Side-chain substitutions in a minibinder against AlpA

The site on the bacterial protein AlpA posed a problem of mixed chemistry. A tryptophan and other nonpolar residues lay among arginines, lysines and small polar groups, spread over helices, strands and loops. Covering such a surface displaces water, which is favorable for the nonpolar atoms but costly for any polar group left without a partner.

The target sequence was: MNHTPYGKIPENGFIRQKQLMPCLPFSSATLWRRIAAGEFPKPIKISARITAWRVEEVKEWICKQCAH

The starting design, an 82-residue minibinder, was: SSKEEELRRKMNEMGDALDAGQEYVEKSGEEEVVANAIIDLMEDKLSKKDIKKTISFLLRRARKRPKLRKLAKLIIKLYYNQ

In silico complex, binder last:
Amino acid sequence: MNHTPYGKIPENGFIRQKQLMPCLPFSSATLWRRIAAGEFPKPIKISARITAWRVEEVKEWICKQCAH
Amino acid sequence: SSKEEELRRKMNEMGDALDAGQEYVEKSGEEEVVANAIIDLMEDKLSKKDIKKTISFLLRRARKRPKLRKLAKLIIKLYYNQ
């Protein structure tokens, strides 16, 4: 479920960090610390210049935050 | 001025992101992954002029940490090779 004023997470595909950050309740620094700790999905390198997240993984993470 | 305070805050945010991204780099070896994401954020939040200032800030922040400085230099390489 998308709770941000700017964000629709696409049904599938990829999103880059600038699209991702409005959907999350924390800073970029917190995002990277969580990724490093295994507490948020890791990004992938789509090409030499493009880093993105799989939408399915982001949505799954969001759903897990709502479980408790 | 309030504009200067806003830029300083954004630069600190990018510096904090660089530090945290380096933690991931140290576990994964994925320097380009992190560098591309930071460039994406800078281009979203900052003018081209302010990006140049922010890059200089990142280099200074990283001056005593060789691995962090390597990441900052990669950001420069990727940003200016477009």
């Amino acid at each position: 479920m998308n709770h941000t004023p700017y964000g629709k997470i696409p049904e599938n595909g990829f999103i880059r960090q600038k699209q991702l950050m409005p959907c999350l309740p924390f800073s970029s620094a917190t995002l990277w610390r969580r990724i490093a700790a295994g507490e948020f999905p890791k990004p992938i390198k789509i090409s030499a210049r493009i880093t993105a997240w799989r939408v399915e993984e982001v949505k799954e993470w969001i759903c897990k935050q709502c479980a408790h | 001025s309030s504009k200067e305070e806003e830029l300083r805050r954004k630069m600190n945010e990018m510096g904090d992101a660089l530090d945290a991204g380096q933690e991931y780099v140290e576990k994964s070896g994925e320097e380009e992954v992190v560098a591309n994401a930071i460039i994406d954020l800078m281009e979203d939040k900052l003018s081209k002029k302010d990006i140049k200032k922010t890059i200089s800030f990142l280099l200074r922040r990283a001056r005593k940490r060789p691995k962090l400085r390597k990441l900052a230099k990669l950001i420069i390489k990727l940003y200016y090779n477009q």

All structures and all gains or losses in binding described here were computed, and none was checked by experiment.

The binder met AlpA mainly through two helices. Helix 1 lay along target residues A29, W32, R33 and A36, while helix 2 ran from target K45 and T51 past W32 toward R16, Q17 and K18. Each round made one substitution in the working design, meaning the best design up to that point, and was judged against it.

1. A17E, in helix 1, decreased predicted affinity. The alanine had only grazed target S28, A29 and W32, whereas the glutamate hydrogen-bonded to S28 and the backbone of A29. Elsewhere, binder D44 gained a salt bridge to target K18, but binder D40 lost its packing against target R16 and its bond to the K18 backbone, and binder A37 left target Q17. These losses may have outweighed the gains, and the starting design was retained.

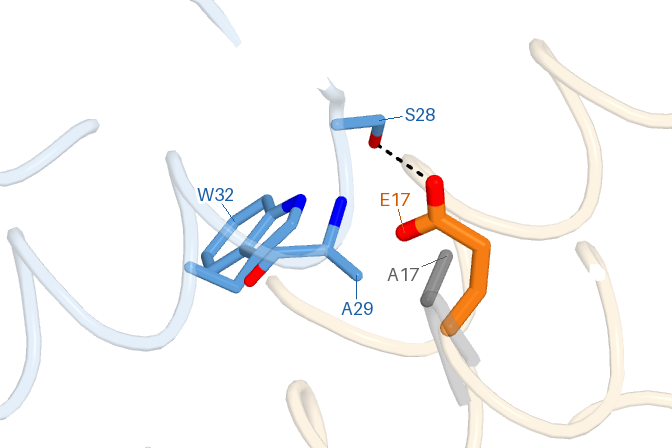
A17E with target S28, A29 and W32, showing the old side chain in gray, the new one in orange and target residues in blue. Dashes in these pictures mark polar contacts in a single prediction; the discussion ignores those that don't recur across predictions.

2. D40W, in helix 2, was far inferior by the score. The aspartate had formed salt bridges with target R16 and K18 and a hydrogen bond to the K18 backbone. With tryptophan, the complex could not be modelled reliably. A bulky neutral ring presumably could not replace a compact carboxylate between two positive charges.

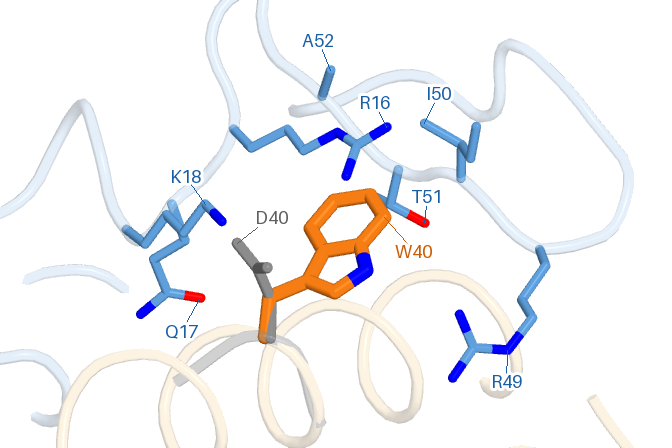
D40W with nearby target residues, including R16, Q17, K18 and R49.

3. Y24R was expected to reduce affinity greatly. The helix 1 tyrosine had rested against target W32, I35, A36 and K42, and the arginine variant had no dependable placement. The likely cause was the exchange of a broad aromatic face for a positive charge on a mostly nonpolar patch bordered by basic residues.

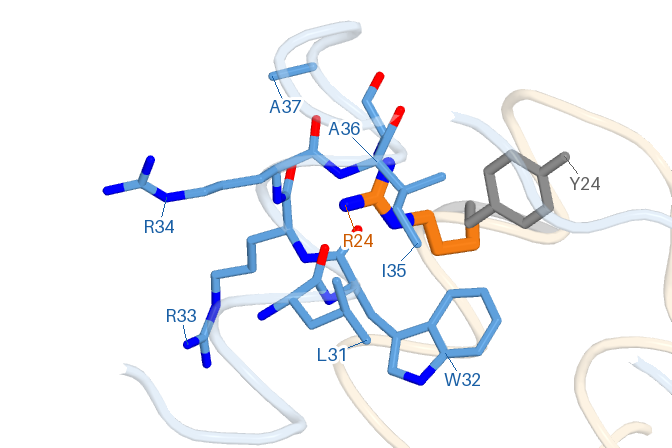
Y24R, laid onto the earlier design's pose, with target residues including W32, R33, I35 and A36.

4. With G21F in helix 1, predicted affinity decreased sharply. The glycine had scarcely reached target W32. Phenylalanine packed against that ring, but binder V34 lost its own contact with it, while binder A20 and A37 parted from target A29 and Q17, respectively. The added bulk appeared to disturb the seating of both helices.

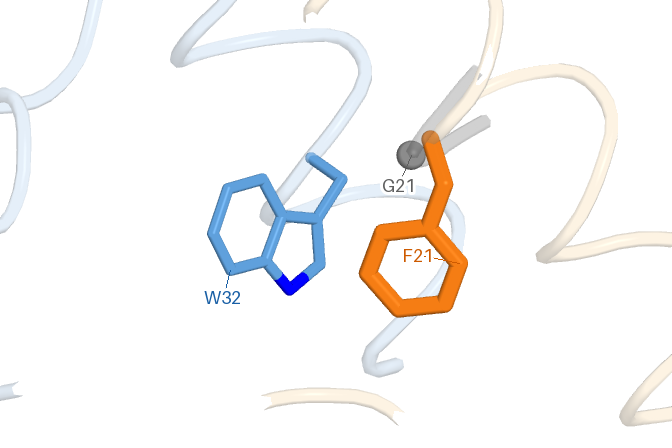
G21F beside target W32.

5. V33I, in helix 2, left predicted affinity essentially unchanged. Isoleucine kept the valine's contacts with target P43 and K45 and its backbone hydrogen bond to T51. Both it and binder A37 also gained packing against T51. The extra carbon was accommodated without evident benefit, so valine stayed.

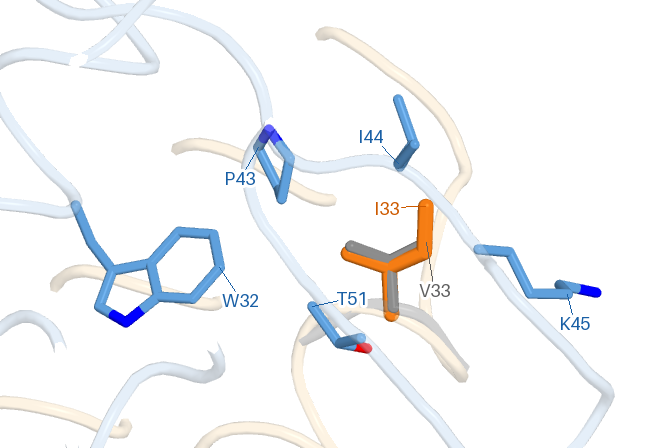
V33I among target W32, P43, I44, K45 and T51.

6. The charge reversal E32K, in helix 2, was markedly inferior by the score. Glutamate had formed a salt bridge with target K45, whereas lysine made only glancing contact with K45 and T51. Binder A37 gained contact with T51, but that apparently counted for little against replacing an attractive ion pair with two like charges.

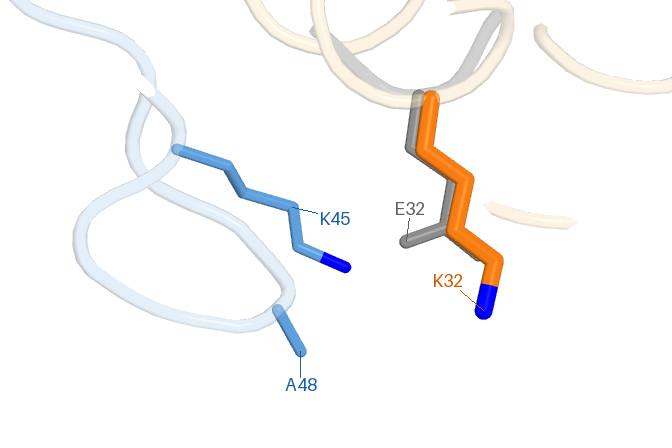
E32K with target K45 and A48.

7. D44V, farther along helix 2, was expected to reduce affinity. Both side chains lay against target K18, but with valine present, binder D40 lost its packing on target R16 and K18 and its bond to the K18 backbone. The aspartate may have helped hold this part of the helix near the basic patch, even without a salt bridge of its own.

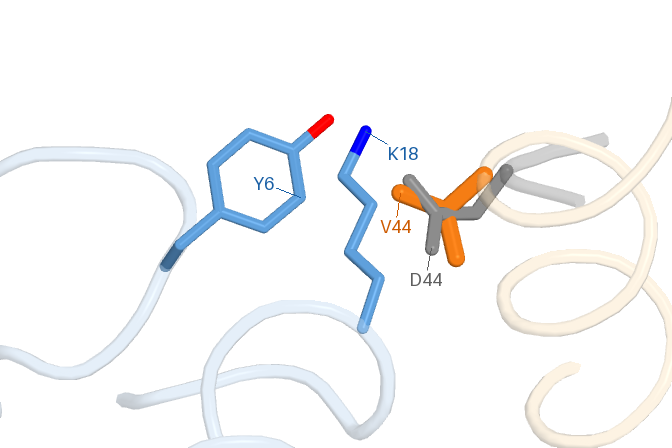
D44V with target Y6 and K18.

8. A37I, in helix 2, brought a large decrease in predicted affinity. Alanine had fitted against target Q17 and W32, and isoleucine instead reached W32, T51 and W53. Binder V33 lost its backbone hydrogen bond to T51, and binder D40 lost its packing on target R16 and its bond to the K18 backbone. The larger, branched side chain probably pushed the helix out of position.

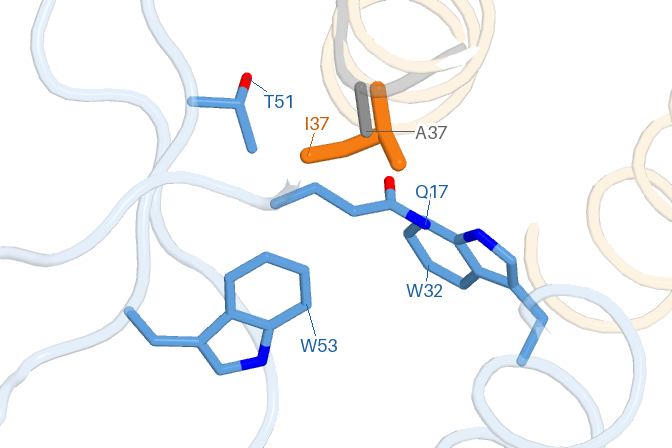
A37I among target Q17, W32, T51 and W53.

9. D16V, in helix 1, was far inferior by the score. Valine packed against target A29, which the aspartate had only brushed. On helix 2, however, binder A37 lost target Q17, and binder D40 again lost its R16 packing and its bond to the K18 backbone. A shift of the whole binder was possible, but the contacts did not explain so large a penalty.

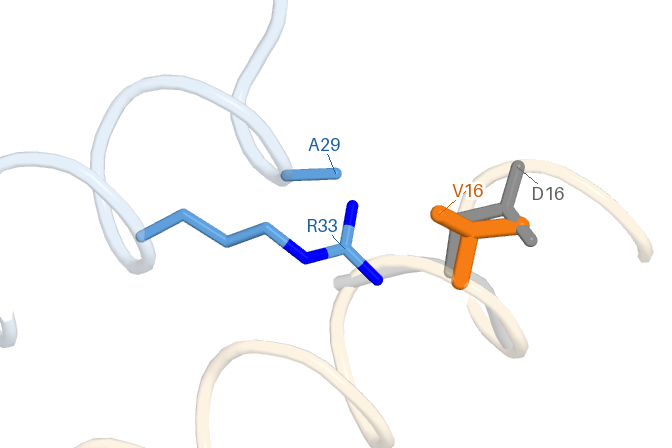
D16V with target A29 and R33.

10. Predicted affinity decreased steeply with V33R. Valine had sat against target P43 and K45 with its backbone bonded to T51, and the arginine variant yielded no trustworthy complex. Since isoleucine had been tolerated, the difficulty was probably arginine's much greater length, its positive charge beside K45, or both.

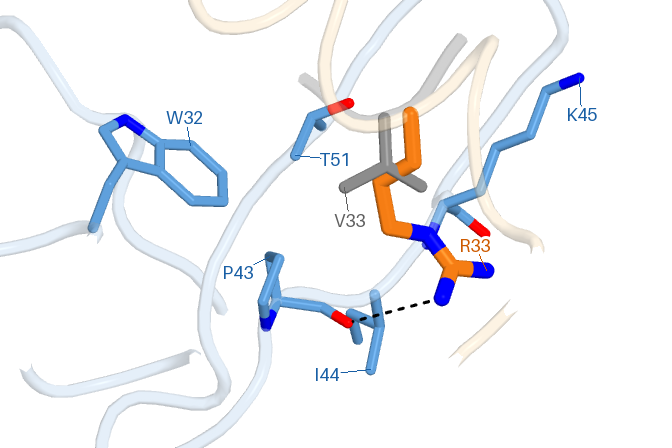
V33R among target W32, P43, I44, K45 and T51.

11. A20L, in helix 1, was expected to reduce affinity severely. Alanine had lain against target A29 and R33, and with leucine the binder could not be placed with confidence. Where two helices approach closely, a methyl group can fill the available space, so crowding was a plausible explanation.

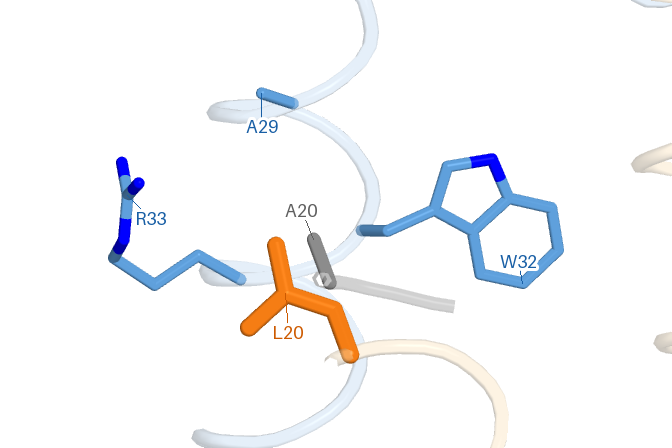
A20L with target A29, W32 and R33.

12. Y24M was much inferior by the score. No reliable arrangement emerged to replace the tyrosine's contacts with target W32, I35, A36 and K42. Methionine is uncharged, so charge alone could not account for both this result and that of Y24R. Together they suggested that the patch favored a flat, rigid ring over a flexible chain.

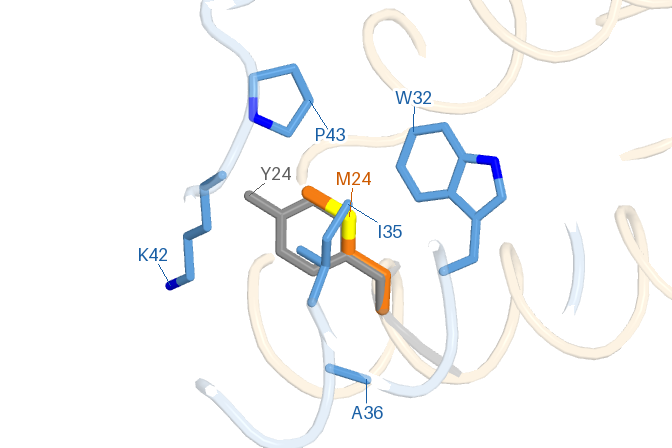
Y24M among target W32, I35, A36, K42 and P43.

13. L41M, in helix 2, increased predicted affinity. Leucine had packed only against target Q17, while methionine reached target Q17, K18 and M21, although binder A37 gave up its contact with Q17. The longer, unbranched side chain probably followed this uneven surface more closely. The variant became the working design.

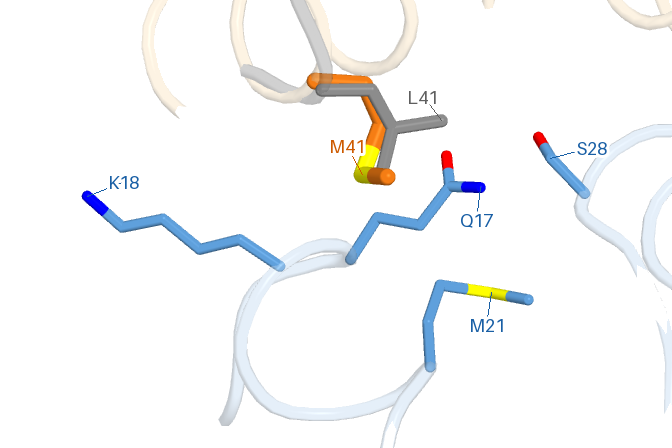
L41M among target Q17, K18, M21 and S28.

14. V34T, in helix 2, was expected to reduce affinity greatly. Valine had packed against target W32, and the threonine variant gave no convincing complex. The two residues are nearly the same shape, which pointed to polarity as the cause: a hydroxyl in place of a methyl would have to shed water, perhaps without finding a hydrogen-bond partner.

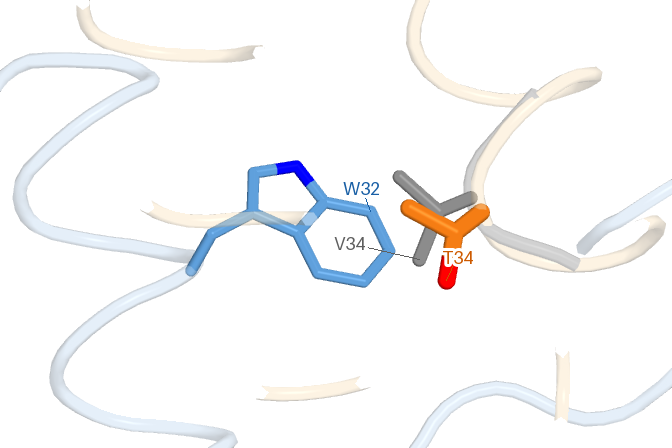
V34T beside target W32.

15. D40Q was inferior by the score. In the working design, the aspartate had a salt bridge to target R16 and a hydrogen bond to the K18 backbone. Glutamine bonded instead to the backbone of target R49. Some packing was gained elsewhere, but binder M41 lost target K18 and M21, and a salt bridge between binder E23 and target R33 disappeared. Like D40W, this suggested a preference for negative charge here.

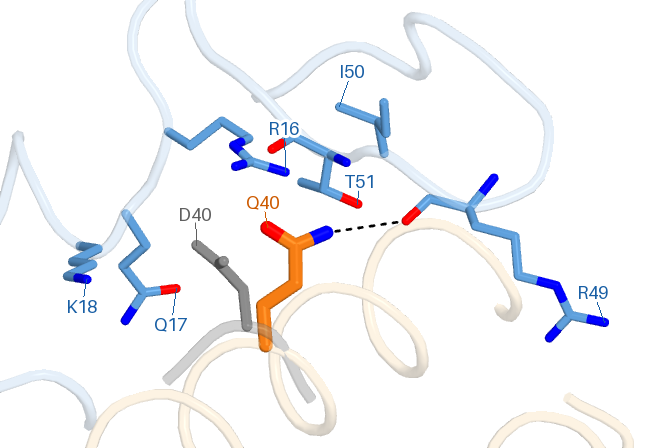
D40Q with nearby target residues, including R16, K18 and R49.

16. A17E, now made in the presence of M41, was expected to enhance affinity. Alanine had only skimmed target S28 and A29. The glutamate hydrogen-bonded to target Q17, S28 and W32 and packed against the latter two, with no losses elsewhere. In round 1 it had bonded to S28 and A29 while helix 2 lost contacts. The backgrounds differed only by L41M, so the methionine may have permitted a fit that better satisfied the carboxylate. The working design became A17E/L41M.

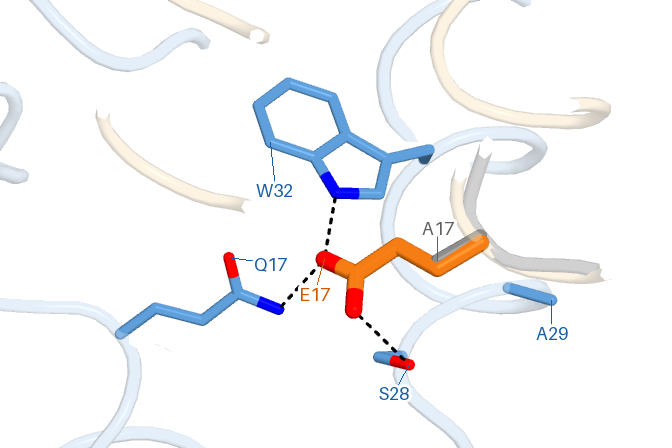
A17E among target Q17, S28, A29 and W32.

17. With E17I, predicted affinity decreased. Isoleucine packed against target S28 and A29 but could make none of the glutamate's side-chain hydrogen bonds. Binder A20 and Y24 gained packing, while binder E23 lost its salt bridge to target R33 and binder M41 lost target K18. Nonpolar contact seemed a poor exchange for the polar network, and glutamate was kept.

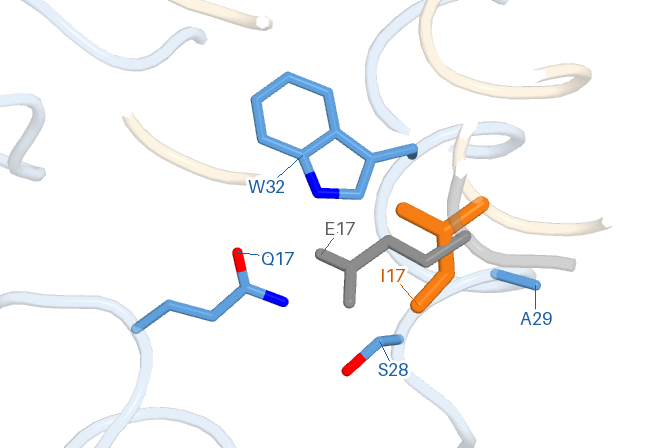
E17I among target Q17, S28, A29 and W32.

18. G21M, in helix 1, was far inferior by the score. Methionine packed against target W32, which glycine had hardly touched, and binder N81 lost its backbone hydrogen bond to target R49. That loss alone did not readily explain the size of the effect. Taken with G21F, the result suggested that there was too little room for a large side chain beside the tryptophan.

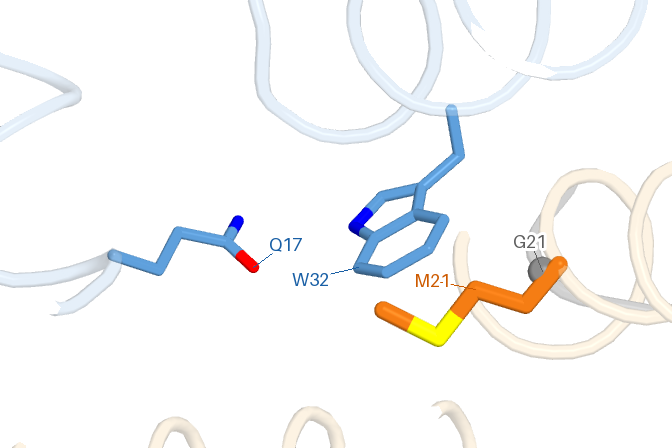
G21M with target Q17 and W32.

19. N81E, in the loop at the binder's C-terminus, was about equal to the working design by the score. The backbone hydrogen bond to target R49 gave way to marginal contact, and the glutamate formed no salt bridge with that arginine. This peripheral contact appeared to matter little, and asparagine was retained.

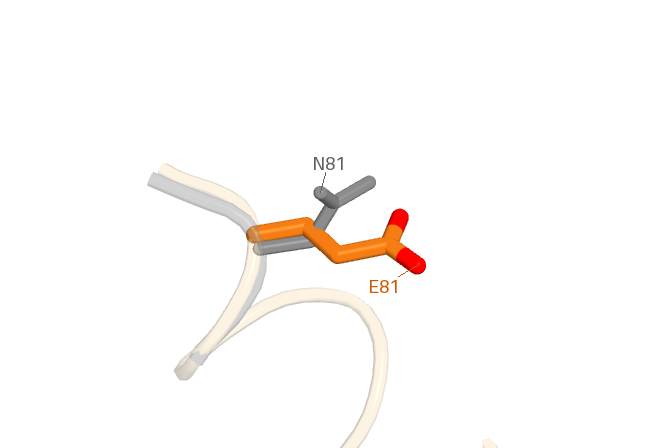
N81E, with no target residue close enough to be drawn.

The best design overall carried A17E/L41M. It was far superior to the starting design by the score, and its interface was predicted with confidence.

Its sequence was: SSKEEELRRKMNEMGDELDAGQEYVEKSGEEEVVANAIIDMMEDKLSKKDIKKTISFLLRRARKRPKLRKLAKLIIKLYYNQ

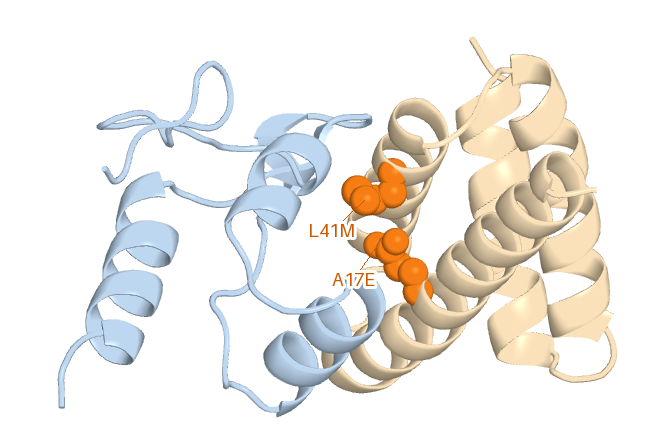
The whole final complex, with the target in pale blue, the binder in pale orange and the side chains of A17E/L41M as orange spheres.

The predictions favored a binder that surrounded target W32 closely without crowding it. That meant an aromatic ring at binder position 24, spanning target W32, I35 and A36, and a nonpolar valine at position 34. Glycine at position 21 and alanine at positions 20 and 37 probably let the helices sit close. At position 33, either valine or isoleucine suited target P43 and K45 and preserved the backbone bond to T51.

Around this center, the predictions favored acidic binder residues facing the target's basic ones: E32 at K45, D40 at R16 and D44 near K18. Binder E23 also paired with target R33, though it was never varied. The predicted gains came from a flexible methionine at position 41, lying across target Q17, K18 and M21, and from a glutamate at position 17, bonded to target Q17, S28 and W32. The glutamate helped only once the methionine was present.

The predictions disfavored added bulk at binder positions 20, 21 and 37, loss of the ring at 24, a hydroxyl at 34, positive charge at 32 or 33, and the neutral replacements tried for the acids at 16, 17, 40 and 44. New local packing was a poor guide on its own, since it often came with lost contacts elsewhere in the interface.